# Mutating a nanobody against a polymerase beta nucleotidyltransferase domain

The target is a polymerase beta nucleotidyltransferase domain-containing protein, and the binder is a 115-residue nanobody. Every structure and effect described here is a computational prediction, unconfirmed by experiment.

Target sequence: MYQTRRTNNQFSKRDEQDLKNFLPLLVKKYRPKKIILFGSRARGDANEKSDVDLVIVANLKVRFFKRIGMILDLYKGKRDLEPLVYTEVEFDKMIKEKRPFIEKVLKEGIILYENRYL

Starting nanobody: QVQLQESGGGLVQAGGSLRLSCAVSGIAASKLNTYWYRQAPGKQRELVAIITILDFTEYADSAKGRFTISRDNTKNTVYLQMDNLKPEDTAVYYCNAGRLTASYWGQGTQVTVSS

Computed backbone of the complex, before any changes:
Amino acid sequence: MYQTRRTNNQFSKRDEQDLKNFLPLLVKKYRPKKIILFGSRARGDANEKSDVDLVIVANLKVRFFKRIGMILDLYKGKRDLEPLVYTEVEFDKMIKEKRPFIEKVLKEGIILYENRYL
Amino acid sequence: QVQLQESGGGLVQAGGSLRLSCAVSGIAASKLNTYWYRQAPGKQRELVAIITILDFTEYADSAKGRFTISRDNTKNTVYLQMDNLKPEDTAVYYCNAGRLTASYWGQGTQVTVSS
Repeated sequence: MYQTRRTNNQFSKRDEQDLKNFLPLLVKKYRPKKIILFGSRARGDANEKSDVDLVIVANLKVRFFKRIGMILDLYKGKRDLEPLVYTEVEFDKMIKEKRPFIEKVLKEGIILYENRYL
Repeated sequence: QVQLQESGGGLVQAGGSLRLSCAVSGIAASKLNTYWYRQAPGKQRELVAIITILDFTEYADSAKGRFTISRDNTKNTVYLQMDNLKPEDTAVYYCNAGRLTASYWGQGTQVTVSS
């Protein structure tokens, strides 16, 4: 429902700018393999109050909840960011096991960044 | 249904410039992350530049400062502006674009830089 001019994106102009400021910082600091938007903003049924739901595939060698805090420390946007951070091994395992959450993410997700070096 | 077609390659002298185009059909280019790759004779294909749907850009070290990737949504086209070309830039250049579960390739355009 939320649209700007001719680009039919799932973000308000402000939320889009917040992500444009955030994603380069995330990429430079933690060098993620993938950043995937999912949830209502990926499906196209979000409103301005909807969370920004991200799956981030990055090889951060700390416990899961510490990863979330590391990502949130970089984020300065107004909308609630909901990051889920998996290592490549964890992400690949969930795909191989066909876990329902990851299958939903793969079906509806929009890739915001993919590291294709190597 | 989704198709990518490169154009703008050719022969150019060292120090010159070219602008490559990747015309997108079947989908709005603004919904695709787009990548430029190149492959020189006898070498593996290498990534040159990225533009994401949120306009994040990234460049290989060999391209930084000389190449600029951009997207024109009114023309549904992604460009690679290549300045200060060197013989080492001689390659077939490919655009690649994708969504999470689908990827599309163009056929390539030859760039030849003479000394």

Numbering runs sequentially along each chain and follows no antibody scheme.

The starting design lays CDR2 across a helix and a strand of the target. Binder T52, I53 and L54 gather around target L112, with L54 also reaching E16 and L19 on the helix. Binder D55 forms a salt bridge with target K20, F56 rests against target P24, V27 and Y113, and E58 hydrogen-bonds to that same tyrosine.

From CDR1, N33 hydrogen-bonds to the backbone of target I111, and Y35 leans on target R116. From CDR3, N96 hydrogen-bonds to R116, while L100 sits against target I36, L106 and G109. Framework residues L47 and A60 meet target Y117.

Each mutant is built on, and compared with, the best design so far, called the baseline.

## 1. Y35Q

Y35Q leaves predicted affinity essentially unchanged. The CDR1 tyrosine lies against target R116, whereas glutamine finds no stable partner. The pose shifts: binder I50 picks up R116, and N33 and I53 reach target I110, while L54 and F56 give up some packing. These gains and losses may cancel. The baseline keeps Y35.

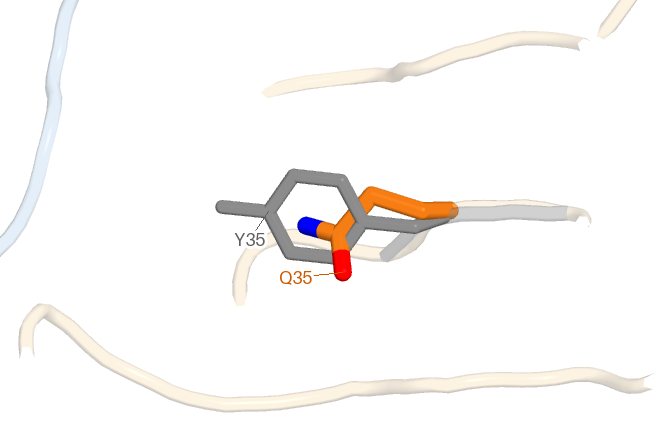
Y35Q with the old binder laid onto the new pose, the old side chain gray and the new one orange; target residues, blue in these close-ups, are too distant to be drawn. In every panel, a dashed line is a polar contact in that particular model; the description keeps to bonds found in a majority of the models.

## 2. L54T + L100F

With L54T + L100F, predicted affinity decreases sharply. No reliable pose emerges, so only the old contacts can guide us. Both leucines cover largely nonpolar target surface, one from CDR2 and one from CDR3. Threonine is shorter and more polar, and phenylalanine is bulkier. Either could spoil the fit, and the pair is discarded.

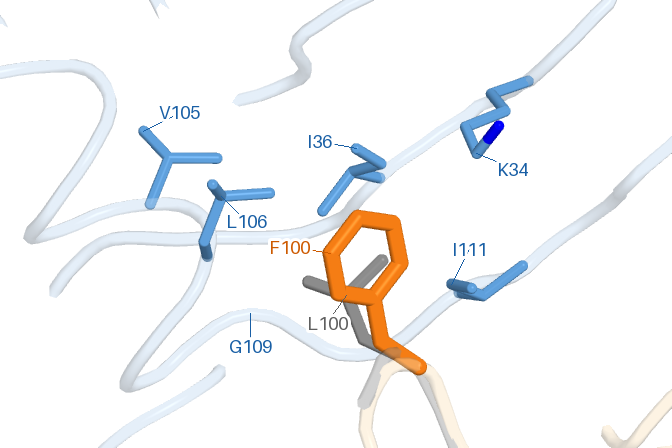
L100F with target K34, I36, V105, L106, G109 and I111.

## 3. I50R + Y59M

I50R + Y59M is computed to be about neutral. In CDR2, I50 only grazes target E114, but arginine hydrogen-bonds to the backbone of E114 and R116 and lies against R116 and L118. Binder position 59 stays peripheral, moving from target Y117 to L118. The added contacts bring no net gain, perhaps because confining a flexible, charged side chain has its own cost. Neither mutation is kept.

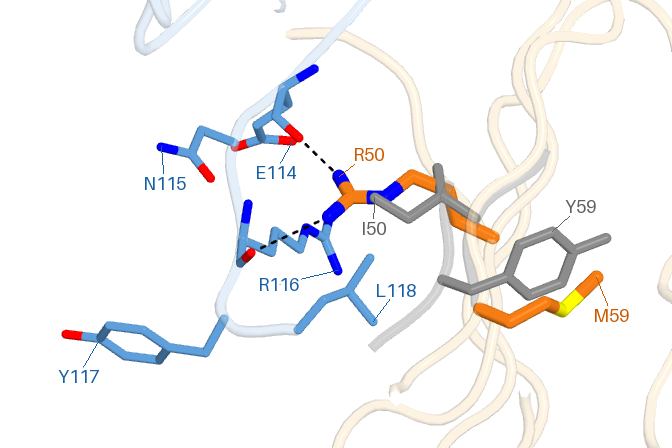
I50R + Y59M with target E114, N115, R116, Y117 and L118.

## 4. L54G

L54G is computed to be strongly unfavorable, and the complex has no dependable pose. Glycine removes the side chain that spans target E16, L19 and L112, and it also makes the CDR2 backbone more flexible. This single mutation suggests that the leucine helps anchor the loop between helix and strand. L54 stays.

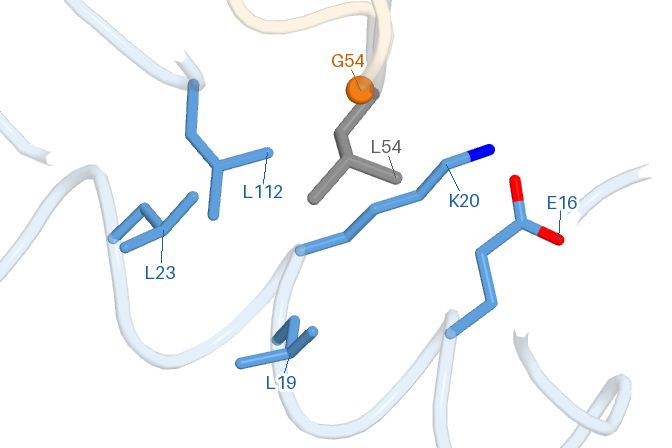
L54G laid onto the earlier design's pose, with target E16, L19, K20, L23 and L112.

## 5. N33I

Predicted affinity increases with N33I. This CDR1 position trades a hydrogen bond to the backbone of target I111 for packing against I111 and Y113, while binder L54 loses touch with target L112. Burying nonpolar strand surface appears to be worth more than the hydrogen bond, which water can also supply. This mutant becomes the baseline.

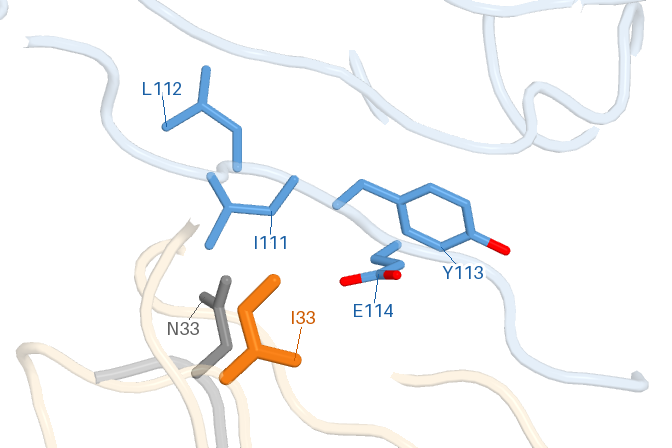
N33I with target I111, L112, Y113 and E114.

## 6. L100F

On its own, L100F causes a large decrease in predicted affinity. The baseline leucine nestles among target I36, L106, G109 and I111, but with phenylalanine the binder has no convincing placement. Both side chains are hydrophobic, so size or shape is the likely problem. This mutation alone could account for mutant 2, and it is set aside again.

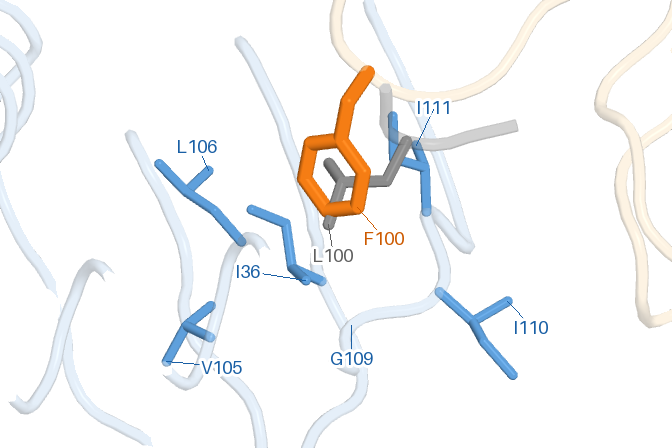
L100F with target I36, V105, L106, G109, I110 and I111.

## 7. Y59W + L100H

The pair Y59W + L100H is computed to be highly unfavorable, leaving no trustworthy pose. Binder Y59 merely brushes target L118, whereas L100 is well packed. Histidine would bring a polar ring into that nonpolar site, making it the likelier cause, although the tryptophan cannot be cleared. The baseline is unchanged.

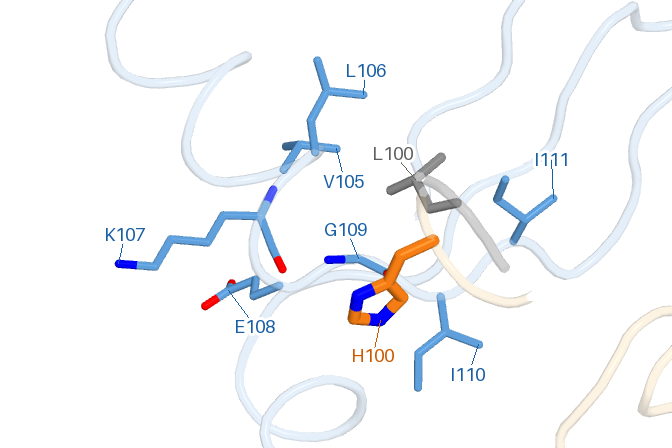
L100H with target V105, L106, K107, E108, G109, I110 and I111.

## 8. F56Y

F56Y is computed to be favorable. The CDR2 ring keeps the same partners, target P24, V27 and Y113, so the contacts do not explain the gain. One possibility is that the hydroxyl suits a partly exposed position while the ring preserves the packing. Y56 joins I33 in the baseline.

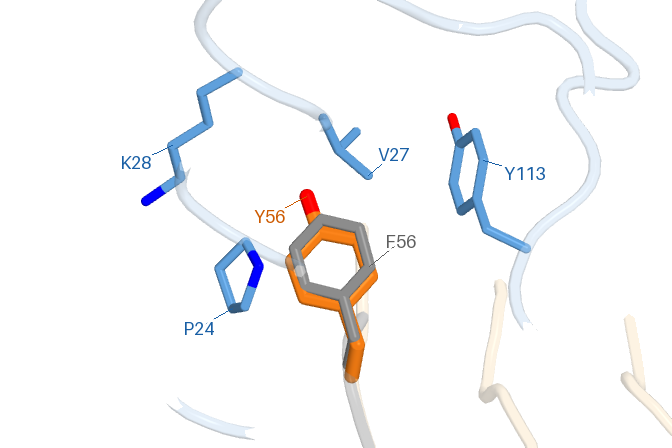
F56Y with target P24, V27, K28 and Y113.

## 9. Y35N + L100I

Predicted affinity decreases steeply for Y35N + L100I. In this baseline, Y35 both lies against target R116 and hydrogen-bonds to the backbone of E114. The shorter asparagine loses the bond and hardly reaches R116. Binder I100 retains all four of leucine's partners, and nearby binder residues rearrange their contacts.

The visible loss is at position 35, yet Y35Q was tolerated in the starting design, and isoleucine's different branching may fit less well at 100. The effects cannot be separated, and both mutations are dropped.

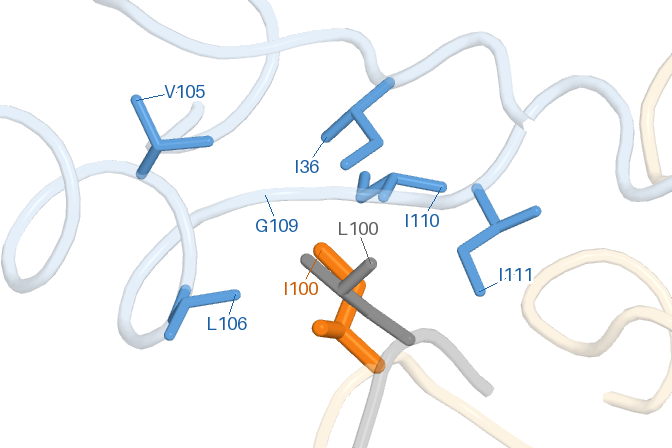
L100I with target I36, V105, L106, G109, I110 and I111.

## 10. L54Y + G98E

L54Y + G98E is computed to be very unfavorable, with no settled pose. Binder L54 now lies against target F11, L19 and K20, where tyrosine may be too large or too polar. In CDR3, G98 skims target I111, so glutamate would put a charge beside nonpolar surface. Either explanation is plausible, and neither mutation is retained.

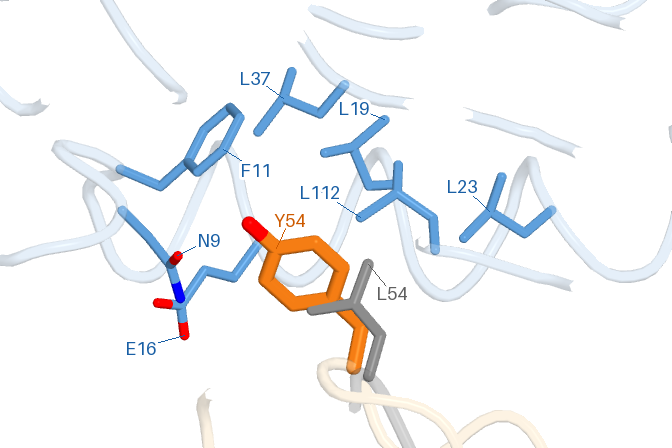
L54Y with target N9, F11, E16, L19, L23, L37 and L112.

## 11. I33T

I33T brings a large decrease in predicted affinity, and the binder's placement becomes uncertain. Threonine branches like isoleucine but is smaller and carries a hydroxyl, so it probably covers target I111 and Y113 poorly. Together with N33I, this suggests that the site prefers a nonpolar side chain to a small polar one. I33 remains.

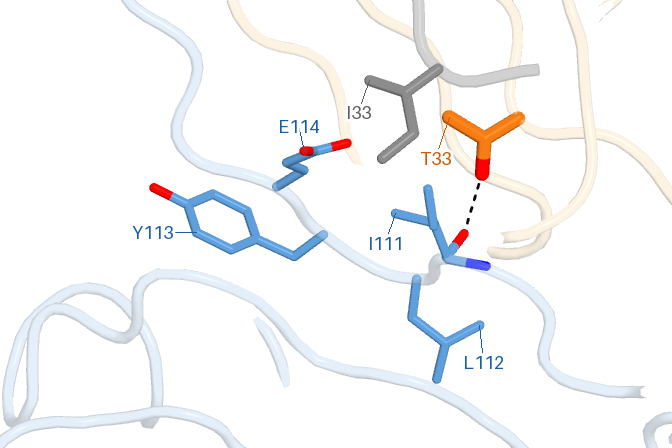
I33T with target I111, L112, Y113 and E114.

## 12. L54F

For L54F, predicted affinity decreases. The ring keeps target F11 and L19, loses K20, and adds E16, L23 and L112. Elsewhere, binder Y35 loses its hydrogen bond to target E114, and binder L47 moves from target Y117 to R116 and L118. The larger side chain may gain local contact by nudging the rest of the interface out of place. The baseline keeps leucine.

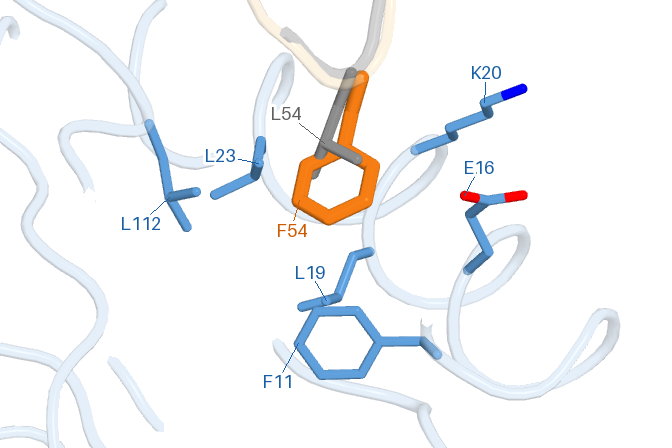
L54F with target F11, E16, L19, K20, L23 and L112.

## 13. R99Y

R99Y is computed to be unfavorable. Arginine and tyrosine alike make only glancing contact with target I111, so the contacts offer no explanation. An effect on the shape of CDR3, right beside binder L100, is conceivable. The mutation is not adopted.

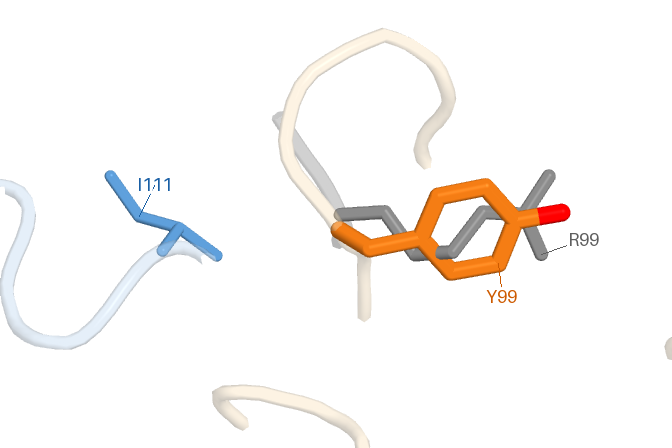
R99Y with target I111.

## 14. L100Y

With L100Y, predicted affinity decreases greatly and no credible pose is found. Tyrosine follows phenylalanine and histidine: every mutant with a ring at this position loses its pose. The site formed by target I36, L106, G109 and I111 seems better matched to a compact aliphatic side chain, and L100 stays.

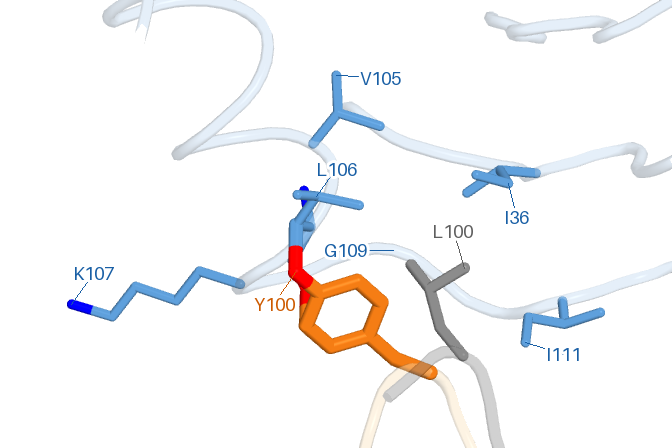
L100Y with target I36, V105, L106, K107, G109 and I111.

## 15. G98A + R99T

G98A + R99T increases predicted affinity. Both CDR3 positions still touch target I111 only lightly, and A98 adds a faint contact with target R116, too little to explain the result. Alanine may stiffen the loop, and removing arginine may ease repulsion from a positively charged target. Neither mutation is tested alone, so the credit belongs to the pair, which enters the baseline.

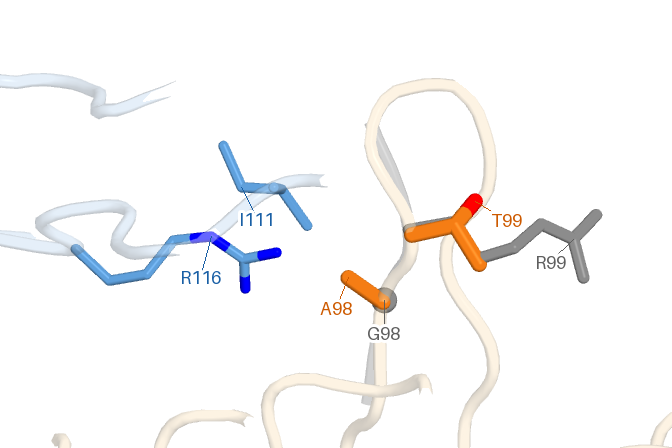
G98A + R99T with target I111 and R116.

## 16. S103E

S103E makes no appreciable difference to predicted affinity. The CDR3 serine scarcely reaches target R116, while glutamate forms a salt bridge with it. Such a bridge may only repay the cost of drawing both charges away from water. The baseline retains S103.

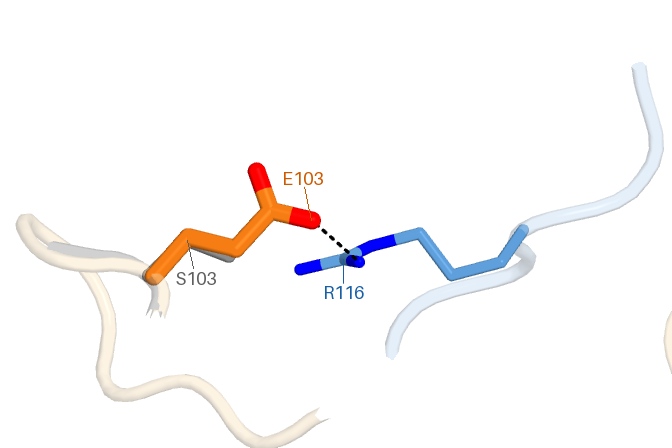
S103E with target R116.

## 17. E58P + S103G

E58P + S103G is computed to be unfavorable. In CDR2, E58 forms a salt bridge with target R31 and both hydrogen-bonds to and rests against Y113. Proline gives up all of this for contact with target L118, while G103 loses serine's marginal contact with R116. The loss at 58 is the likelier cause, though it is not isolated. Both mutations are left out.

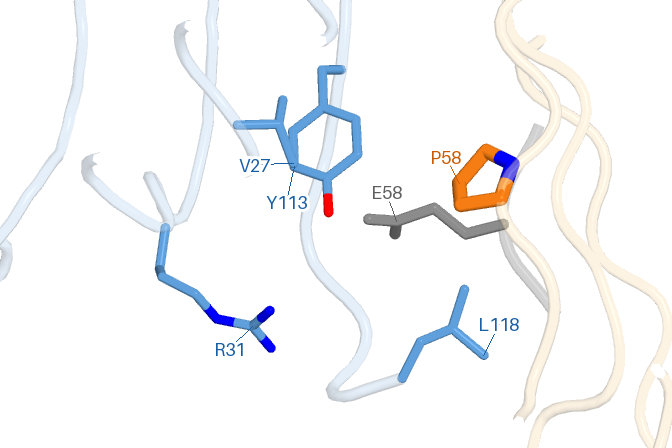
E58P with target V27, R31, Y113 and L118.

## The final design

The best design is mutant 15, which carries N33I + F56Y + G98A + R99T. Its predicted affinity is far higher than that of the starting design, and its interface is modelled with confidence.

Final nanobody: QVQLQESGGGLVQAGGSLRLSCAVSGIAASKLITYWYRQAPGKQRELVAIITILDYTEYADSAKGRFTISRDNTKNTVYLQMDNLKPEDTAVYYCNAATLTASYWGQGTQVTVSS

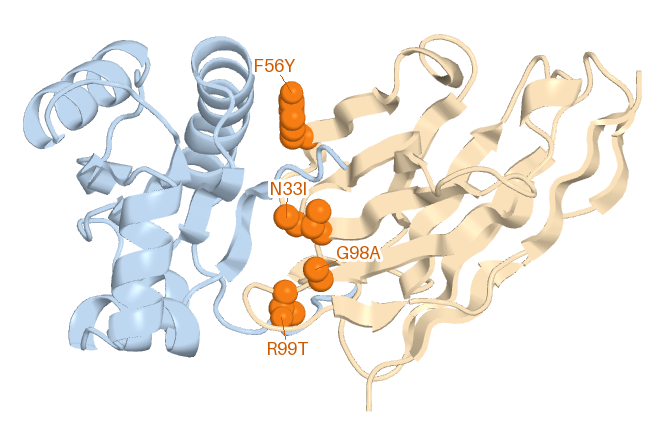
The whole final complex, with the target pale blue, the binder pale orange and the side chains that differ from the start as orange spheres.

## What this target wants from a binder

The predictions favor well-fitted hydrophobic side chains at three binder positions. Isoleucine at 33 covers target I111 and Y113. Leucine at 54 rests on the helix at target E16, L19 and K20, and leucine at 100 fits against target I36, L106, G109 and I111. At 56, tyrosine is preferred to phenylalanine against target P24, V27 and Y113. Alanine and threonine are favored as a pair at 98 and 99, despite little direct contact.

Polar contacts surround this packing in the final model. Binder D55 pairs with target K20, E58 engages target R31 and Y113, and Y35 and N96 meet target R116, with Y35 also bonding to the E114 backbone. These are reasonable to preserve, though their individual contributions are not established.

The predictions argue against small polar residues at 33, glycine or aromatic rings at 54, rings at 100, and tyrosine at 99. Extra polar contacts around target R116 bring no computed gain. For this surface, the models reward the right size and shape in the nonpolar sites more than a longer list of contacts.